# Antibody recognition of an archaeal type IV pilin domain

The target was the archaeal type IV pilin N-terminal domain-containing protein from Methanosarcina.

Target sequence: MNSIDTPADSTHISVEEWVDAPSNTIYLRHVGGEPIYTKDLKINVNIDGETHVYSSANISENLGGKSFWELADVIEINTSKEWGRSVPDEDNVDVKLIDTESREVLPKCRISFSP

Starting antibody Fv, with heavy (HC) and light (LC) chains each numbered sequentially: VH: QVQLVQSGAEVKKPGSSVKVSCKASGGTFSNALIGWVRQAPGQGLEWVGSVIPLYGTANYARKFQGRVTITADKSSNIAYMELTSLRFEDTAVYYCARYAVLFIDDGGFIPIPEETVWGQGTTVTVSS VL: QSALTQPPSASGSPGQSVTISCTGTYNDVGGLQDVSWYQQHAGKVPKLMIFENSRRASGVPDRFSGSKSGNTASLTVSGLQAEDEADYYCSSFDINRAQAVFGGGTKLTVL

In silico complex, binder last:
């Protein structure tokens, strides 16, 4: 991830993103960078051009009530449960992490792998 | 702190039109969606429609399409709702609400519901 | 009918707890997304109590709590007080259509 194009010393996060299509679940694992306050985090998920927002309260609950999304923690978004929406594969999904305190899209290094 | 001040009460005859104004003070409409909600006597809250002042884009609830026009003048921070062909059933308090949003680069927005502000309401009475 | 569904009334005695439900459908809002709860006393402007399903607005006592499971959101008022007598509305905002929906409202009576 190139930090030159963002405010100096701003929050950087490395995220492993993957989709399990049979379960309609998007997974976001924190794999590096600063811990992120859940109260300041929203996740914008675009599926085939339709926008959905996974709110701070949902994220905290997903993490067992933790105040931080931090190293090795996984956020699991079941799109059918949350939005009645299927997700066929990663090519149909765009995820943006929003810091509501700074009002910015967090710069992230996306790390994908094939298990 | 943003406040919304609405125009005064109106008494109208059936078949006429009414135009209600909603002015922001202590802030602007630049990061907002302006919604209109009405409440008939003894009834619940009913969505009428909205406008995004930055884009001028309006959206109307199906029940009101064809009879309502919602506009905003971002330079004056005033939004308007005009309802035509008034009927007795249109007697209600009409509220404007400023829904705070964060616009993002792909043309979408993120709601910030904790910053929502409501106007004081405008009573419209349709009477013959 | 495509609105959020609430019971028309609820009641409880002082000190008791009352839960008000709000049920949506996927057809109406693309699934029941984040829910807000408003309190409205007679002749007053609606006041935001809960947003994002469970977060309390500034100045709202912690005896007000919210939750969401599936297509049903709930507002719970514990330790009921006379001042809690009001109408309560759930609301959800459809981002893609830039429109809000409201439940029909629940009149809460404190006995």
């Amino acid at each position: 991830m190139n930090s030159i194009d963002t405010p100096a010393d701003s929050t950087h996060i490395s995220v492993e993103e993957w989709v399990d299509a049979p379960s309609n679940t998007i997974y976001l694992r924190h794999v590096g960078g600063e811990p992120i306050y859940t109260k300041d985090l929203k996740i914008n998920v675009n599926i085939d051009g339709e926008t959905h927002v996974y709110s701070s309260a949902n994220i905290s609950e997903n993490l067992g009530g933790k105040s931080f999304w931090e190293l090795a923690d996984v956020i699991e978004i079941n799109t059918s449960k949350e939005w009645g929406r299927s997700v066929p594969d990663e090519d149909n999904v765009d995820v943006k992490l929003i810091d509501t305190e700074s009002r910015e899209v967090l710069p992230k290094c996306r790390i994908s792998f094939s298990p | 702190q943003v406040q919304l001040v609405q125009s005064g009460a109106e008494v109208k005859k059936p078949g006429s039109s009414v135009k209600v104004s909603c002015k922001a003070s202590g802030g602007t409409f630049s990061n907002a969606l302006i919604g209109w909600v009405r409440q008939a006597p003894g009834q619940g809250l009913e969505w009428v429609g909205s406008v995004i002042p930055l884009y001028g884009t309006a959206n109307y609830a199906r029940k009101f399409q064809g009879r309502v026009t919602i506009t905003a003048d971002k330079s004056s921070n005033i939004a308007y709702m005009e309802l035509t062909s008034l009927r007795f059933e249109d007697t209600a308090v009409y509220y404007c609400a400023r829904y705070a949003v964060l616009f993002i680069d792909d043309g979408g927005f993120i709601p910030i519901p904790e910053e929502t502000v409501w106007g004081q309401g405008t009573t419209v009475t349709v009477s013959s | 009918q495509s609105a959020l569904t609430q019971p028309p009334s609820a009641s409880g005695s002082p000190g008791q707890s009352v839960t008000i439900s709000c049920t949506g459908t996927y057809n109406d809002v693309g699934g029941l997304q984040d829910v807000s709860w408003y309190q409205q006393h007679a002749g007053k402007v609606p006041k935001l109590m809960i947003f994002e399903n469970s977060r309390r607005a500034s100045g709202v006592p912690d005896r007000f709590s919210g939750s969401k499971s599936g297509n049903t959101a709930s507002l719970t008022v514990s330790g009921l007080q006379a001042e809690d007598e009001a109408d309560y509305y759930c609301s959800s905002f459809d981002i893609n259509r830039a429109q809000a929906v409201f439940g029909g409202g629940t009149k809460l009576t404190v006995l």

Nothing was measured in a laboratory: every structure, and the effect of every change, was a computed prediction.

## The loops around target Lys42 and Ser55

The first mutant, HC Ile112Leu in CDR-H3, had higher predicted affinity than the starting design and became the best design so far. Isoleucine had rested against target Arg103, whereas leucine only grazed target Lys42 and Thr100. These sparse contacts did not explain the gain.

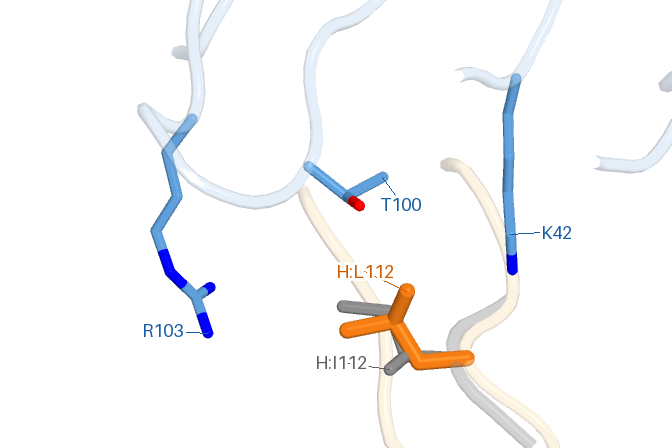
HC Ile112Leu near target Lys42, Thr100 and Arg103, with the old side chain gray, the new one orange and target residues blue. These views use one predicted model apiece and draw its polar contacts as dashes; the text goes by what most predictions agree on, which may be fewer bonds.

With LC Glu52Ile in CDR-L2, the modelled interface deteriorated sharply. Both side chains lay against target Ser55, but only glutamate could form the salt bridge to target Lys42. Losing that charge pair was the likely cause, and a new contact between HC Ile104 and target Val105 did not compensate.

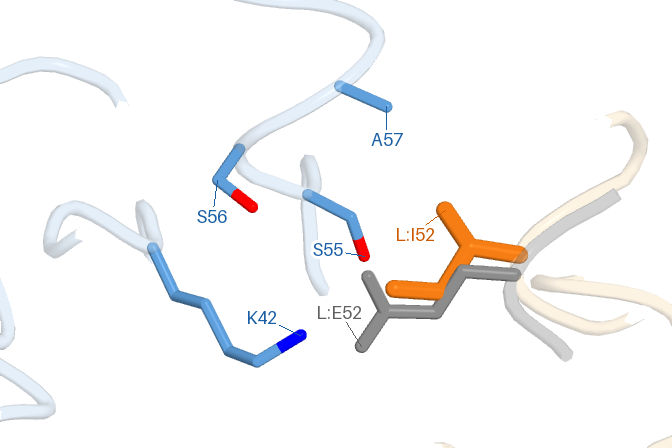
LC Glu52Ile with target Lys42, Ser55, Ser56 and Ala57.

HC Val101Ile in CDR-H3 left predicted affinity essentially unchanged and was not kept. Neither residue touched the target consistently, so the extra methyl group apparently had little to act on.

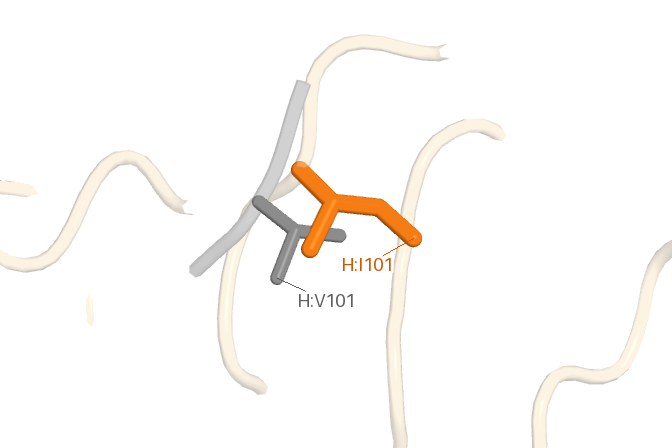
HC Val101Ile, with no target residue close enough to be drawn.

Predicted affinity was far lower for LC Asp34Lys in CDR-L1. The aspartate had only skimmed target Val53, Ser55 and Asn58, yet with lysine the complex could not be placed reliably. A long, positive side chain may have been hard to accommodate there, although no contacts were available to confirm this.

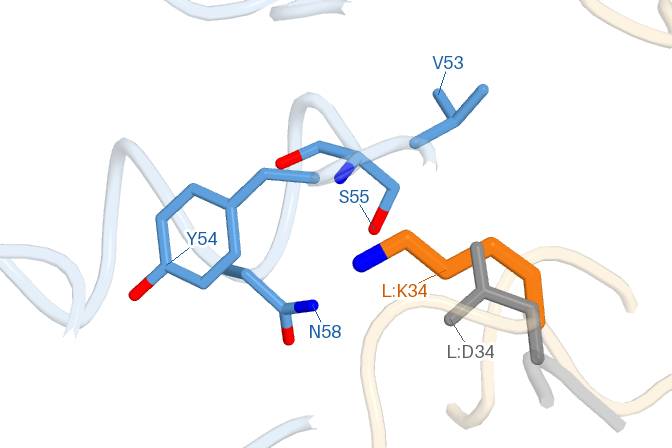
LC Asp34Lys overlaid on the earlier design's pose, with target Val53, Tyr54, Ser55 and Asn58.

## The target surface from Glu50 to Trp83

The modelled interface improved when HC Ala58Thr, HC Ile110Val and LC Gly31Tyr were combined, and all three were carried forward. HC position 58, in CDR-H2, stayed clear of the target. In CDR-H3, Ile110 had lain against target Lys42, Asn44 and Ile98, and the smaller valine retained only Ile98.

In CDR-L1, Gly31 had shared a backbone hydrogen bond with target Trp83, while tyrosine packed against Trp83 and Gly84 at the end of a helix. Adding an aromatic surface where there had been no side chain was a plausible benefit, but no replacement was tested alone.

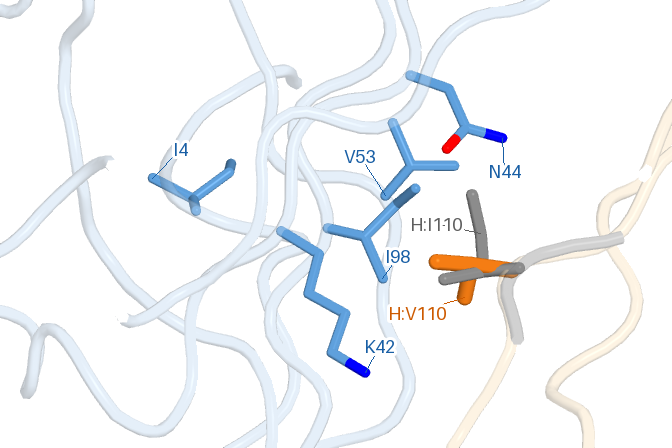
HC Ile110Val with target Ile4, Lys42, Asn44, Val53 and Ile98.

A mutant carrying HC Pro111Lys, LC Leu32Ala and LC Asn96Arg had much lower predicted affinity than the best design so far. No dependable binding arrangement emerged. Previously, the backbone of HC Pro111 had hydrogen-bonded to target Lys42, and LC Leu32 had brushed target Glu82. LC Asn96, in CDR-L3, had nestled against target Glu50 and Thr51, hydrogen-bonding to the former and to the backbone of the latter. Losing proline's rigidity or asparagine's compact polar fit could have mattered, but the effects were inseparable.

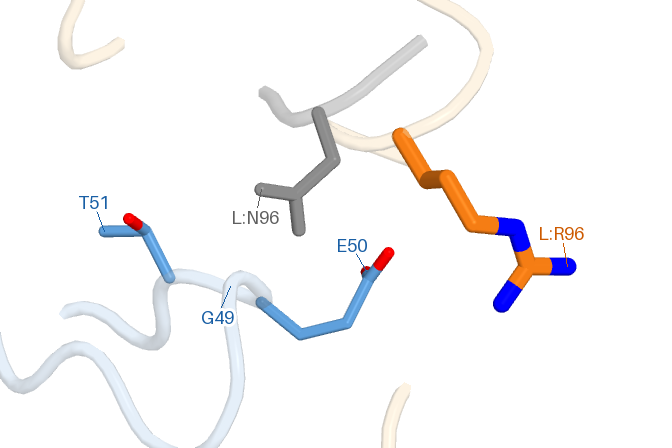
LC Asn96Arg overlaid on the earlier design's pose, with target Gly49, Glu50 and Thr51.

LC Asp34Asn made no appreciable difference to the modelled interface and was set aside. Of the aspartate's faint contacts, asparagine kept only target Val53. Elsewhere, HC Glu114 gained a salt bridge to target Lys42, and LC Lys68 a hydrogen bond to the backbone of target Glu82. The negative charge thus seemed dispensable, suggesting that lysine's earlier penalty came from its length or positive charge.

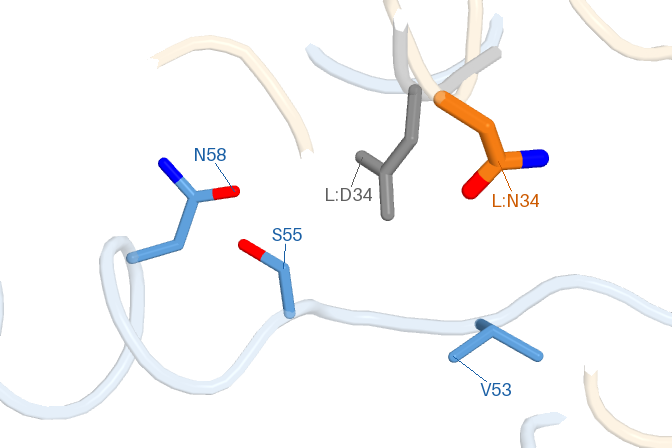
LC Asp34Asn with target Val53, Ser55 and Asn58.

Pairing LC Glu52Tyr with LC Asn96Asp lowered predicted affinity greatly. The antibody adopted a different pose, in which Tyr52 lay against target Glu104 and Val105 and hydrogen-bonded to the Val105 backbone. Asp96 had left target Glu50 and Thr51 and scarcely reached target Arg103. Removing the salt bridge to target Lys42, or introducing an acid beside target Glu50, might each have disfavored the original arrangement.

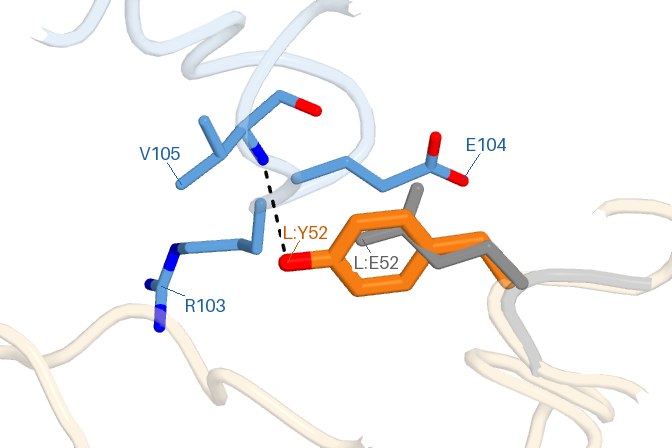
LC Glu52Tyr with target Arg103, Glu104 and Val105, the old binder overlaid on the new pose.

## The patch of target Lys42, Thr100 and Arg103

Predicted affinity held about level with HC Leu112Tyr, so leucine stayed. In the best design so far, leucine packed against target Thr100. The tyrosine ring reached target Arg103 as well, but HC Ile104 lost contact with target Lys96, and the broader coverage brought no net gain.

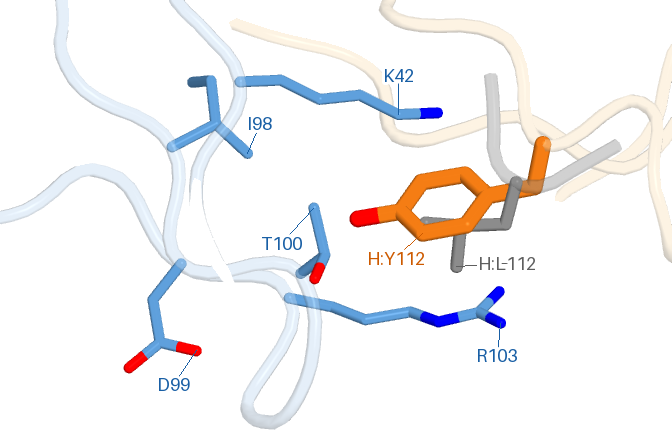
HC Leu112Tyr with target Lys42, Ile98, Asp99, Thr100 and Arg103.

HC Val101Ile together with HC Leu112Phe improved the modelled interface, making this mutant the best design so far. Ile101 again had no lasting target contact, while phenylalanine extended leucine's contact with target Thr100 to Lys42 and Arg103. LC Lys68 gained a hydrogen bond to the target Glu82 backbone, and HC Ile104 left target Lys96.

Because Val101Ile alone had been neutral in an earlier background, phenylalanine was the likelier contributor. An aromatic ring can lie along the hydrocarbon stems of lysine and arginine, and tyrosine's hydroxyl perhaps prevented an equally good fit.

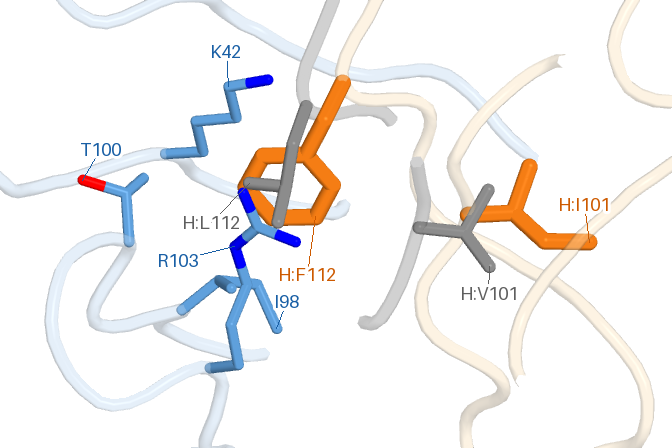
HC Leu112Phe and HC Val101Ile with target Lys42, Ile98, Thr100 and Arg103.

The modelled interface was much the same after LC Glu52Asp, which was not adopted. The shorter acid preserved both the salt bridge to target Lys42 and the contact with Ser55, and LC Arg55 added a hydrogen bond to target Ser56. Set beside the isoleucine mutant, this suggested that charge mattered more than exact length.

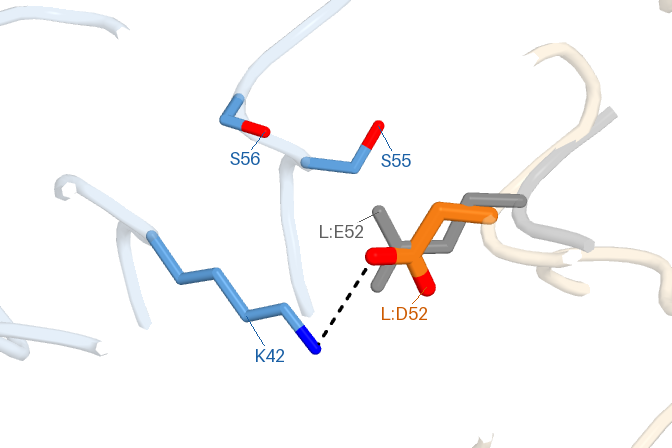
LC Glu52Asp with target Lys42, Ser55 and Ser56.

For HC Phe112Trp combined with LC Tyr31Arg, predicted affinity was lower. Tryptophan touched the same target residues as phenylalanine. LC Tyr31 had by then covered target Glu82, Trp83 and Gly84 and hydrogen-bonded to the Lys81 backbone. Arginine hydrogen-bonded to the backbones of Trp83 and Gly84 but packed only against Trp83. Either the reduced packing there or tryptophan's extra bulk could have been responsible.

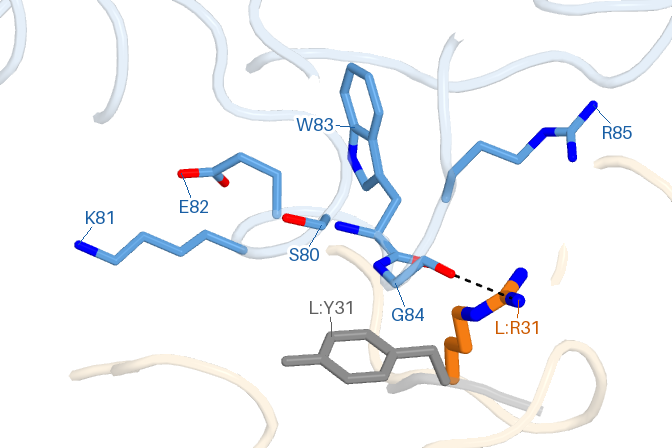
LC Tyr31Arg with target Ser80, Lys81, Glu82, Trp83, Gly84 and Arg85.

HC Phe112Asp caused the modelled interface to deteriorate. Aspartate exchanged the ring's packing against target Lys42, Thr100 and Arg103 for a salt bridge to Arg103, while HC Glu115 lost its own bridge to that arginine. LC Tyr31 also lost target Glu82, although HC Ile104 gained target Val105. The new acid appeared merely to take over an existing charge pair at the expense of nonpolar contact.

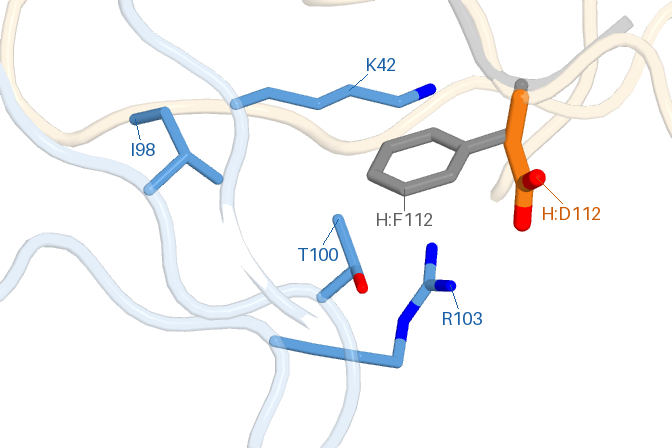
HC Phe112Asp with target Lys42, Ile98, Thr100 and Arg103.

## The edges of the interface

LC Leu32Phe with LC Arg55Glu had little effect on predicted affinity, and neither was retained. Whereas leucine had hardly met target Glu82, phenylalanine settled against target Trp83 and Gly84, and LC Tyr31 lost its packing on all three. One ring seemingly substituted for another. In CDR-L2, glutamate reduced arginine's packing against target Ala57 to a light touch.

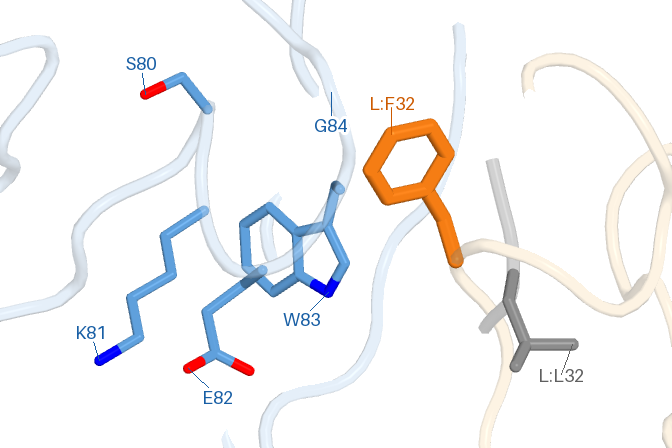
LC Leu32Phe with target Ser80, Lys81, Glu82, Trp83 and Gly84.

Predicted affinity fell with the combination of HC Pro113Glu, HC Glu115Tyr and LC Asn96Leu. HC position 113 lost its marginal contact with target Lys42, and Tyr115 packed against target Arg103 in place of a salt bridge. LC Leu96 still touched target Glu50 but lost Thr51, including the hydrogen bond to its backbone.

The salt bridge from HC Asp106 to target Lys96 also disappeared, as did the bond from LC Lys68 to target Glu82. New contacts joined HC Phe112, HC Glu114 and LC Asp34 to target Ile98, Lys42 and Ser55, respectively. The lost polar pairings may have outweighed these gains, but no single replacement could be blamed.

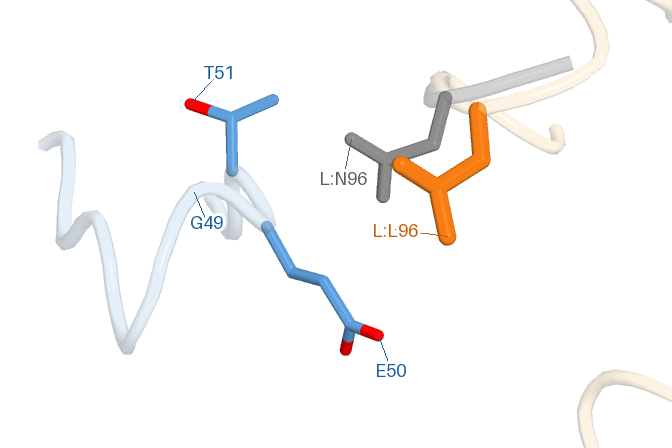
LC Asn96Leu with target Gly49, Glu50 and Thr51.

## The interface as a whole

The best design overall carried HC Ala58Thr, Val101Ile, Ile110Val and Ile112Phe, plus LC Gly31Tyr. Its interface was confidently modelled, and its predicted affinity was far higher than at the start.

Final sequence: VH: QVQLVQSGAEVKKPGSSVKVSCKASGGTFSNALIGWVRQAPGQGLEWVGSVIPLYGTTNYARKFQGRVTITADKSSNIAYMELTSLRFEDTAVYYCARYAILFIDDGGFVPFPEETVWGQGTTVTVSS VL: QSALTQPPSASGSPGQSVTISCTGTYNDVGYLQDVSWYQQHAGKVPKLMIFENSRRASGVPDRFSGSKSGNTASLTVSGLQAEDEADYYCSSFDINRAQAVFGGGTKLTVL

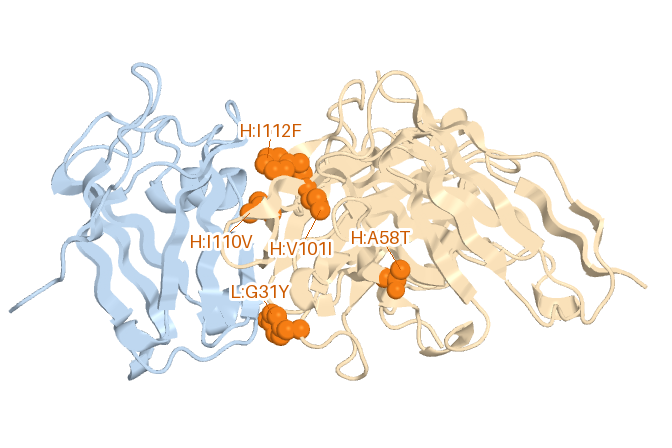
The whole final complex, with the target pale blue, the binder pale orange and side chains that differ from the start as orange spheres.

The predictions favored acids facing the target's basic residues. The clearest case was glutamate or aspartate at LC 52, opposite target Lys42. HC Asp105 and Asp106 paired with target Lys96, although Asp106 also lay near the like-charged target Asp94, and HC Glu115 paired with target Arg103.

Nonpolar packing complemented these charges. The favored design placed phenylalanine at HC 112 across target Lys42, Thr100 and Arg103, with HC Leu102 and Val110 against target Ile98 and LC Ile95 against target Thr51 and Val53. Tyrosine at LC 31 covered target Trp83 and Gly84. HC Pro111 and LC Asn96 supplied hydrogen bonds to target Lys42 and Thr51, though neither was varied alone.

The predictions argued against removing the acid at LC 52, placing lysine at LC 34, where a small polar residue sufficed, or trading the ring at HC 112 for aspartate, even when that formed a salt bridge.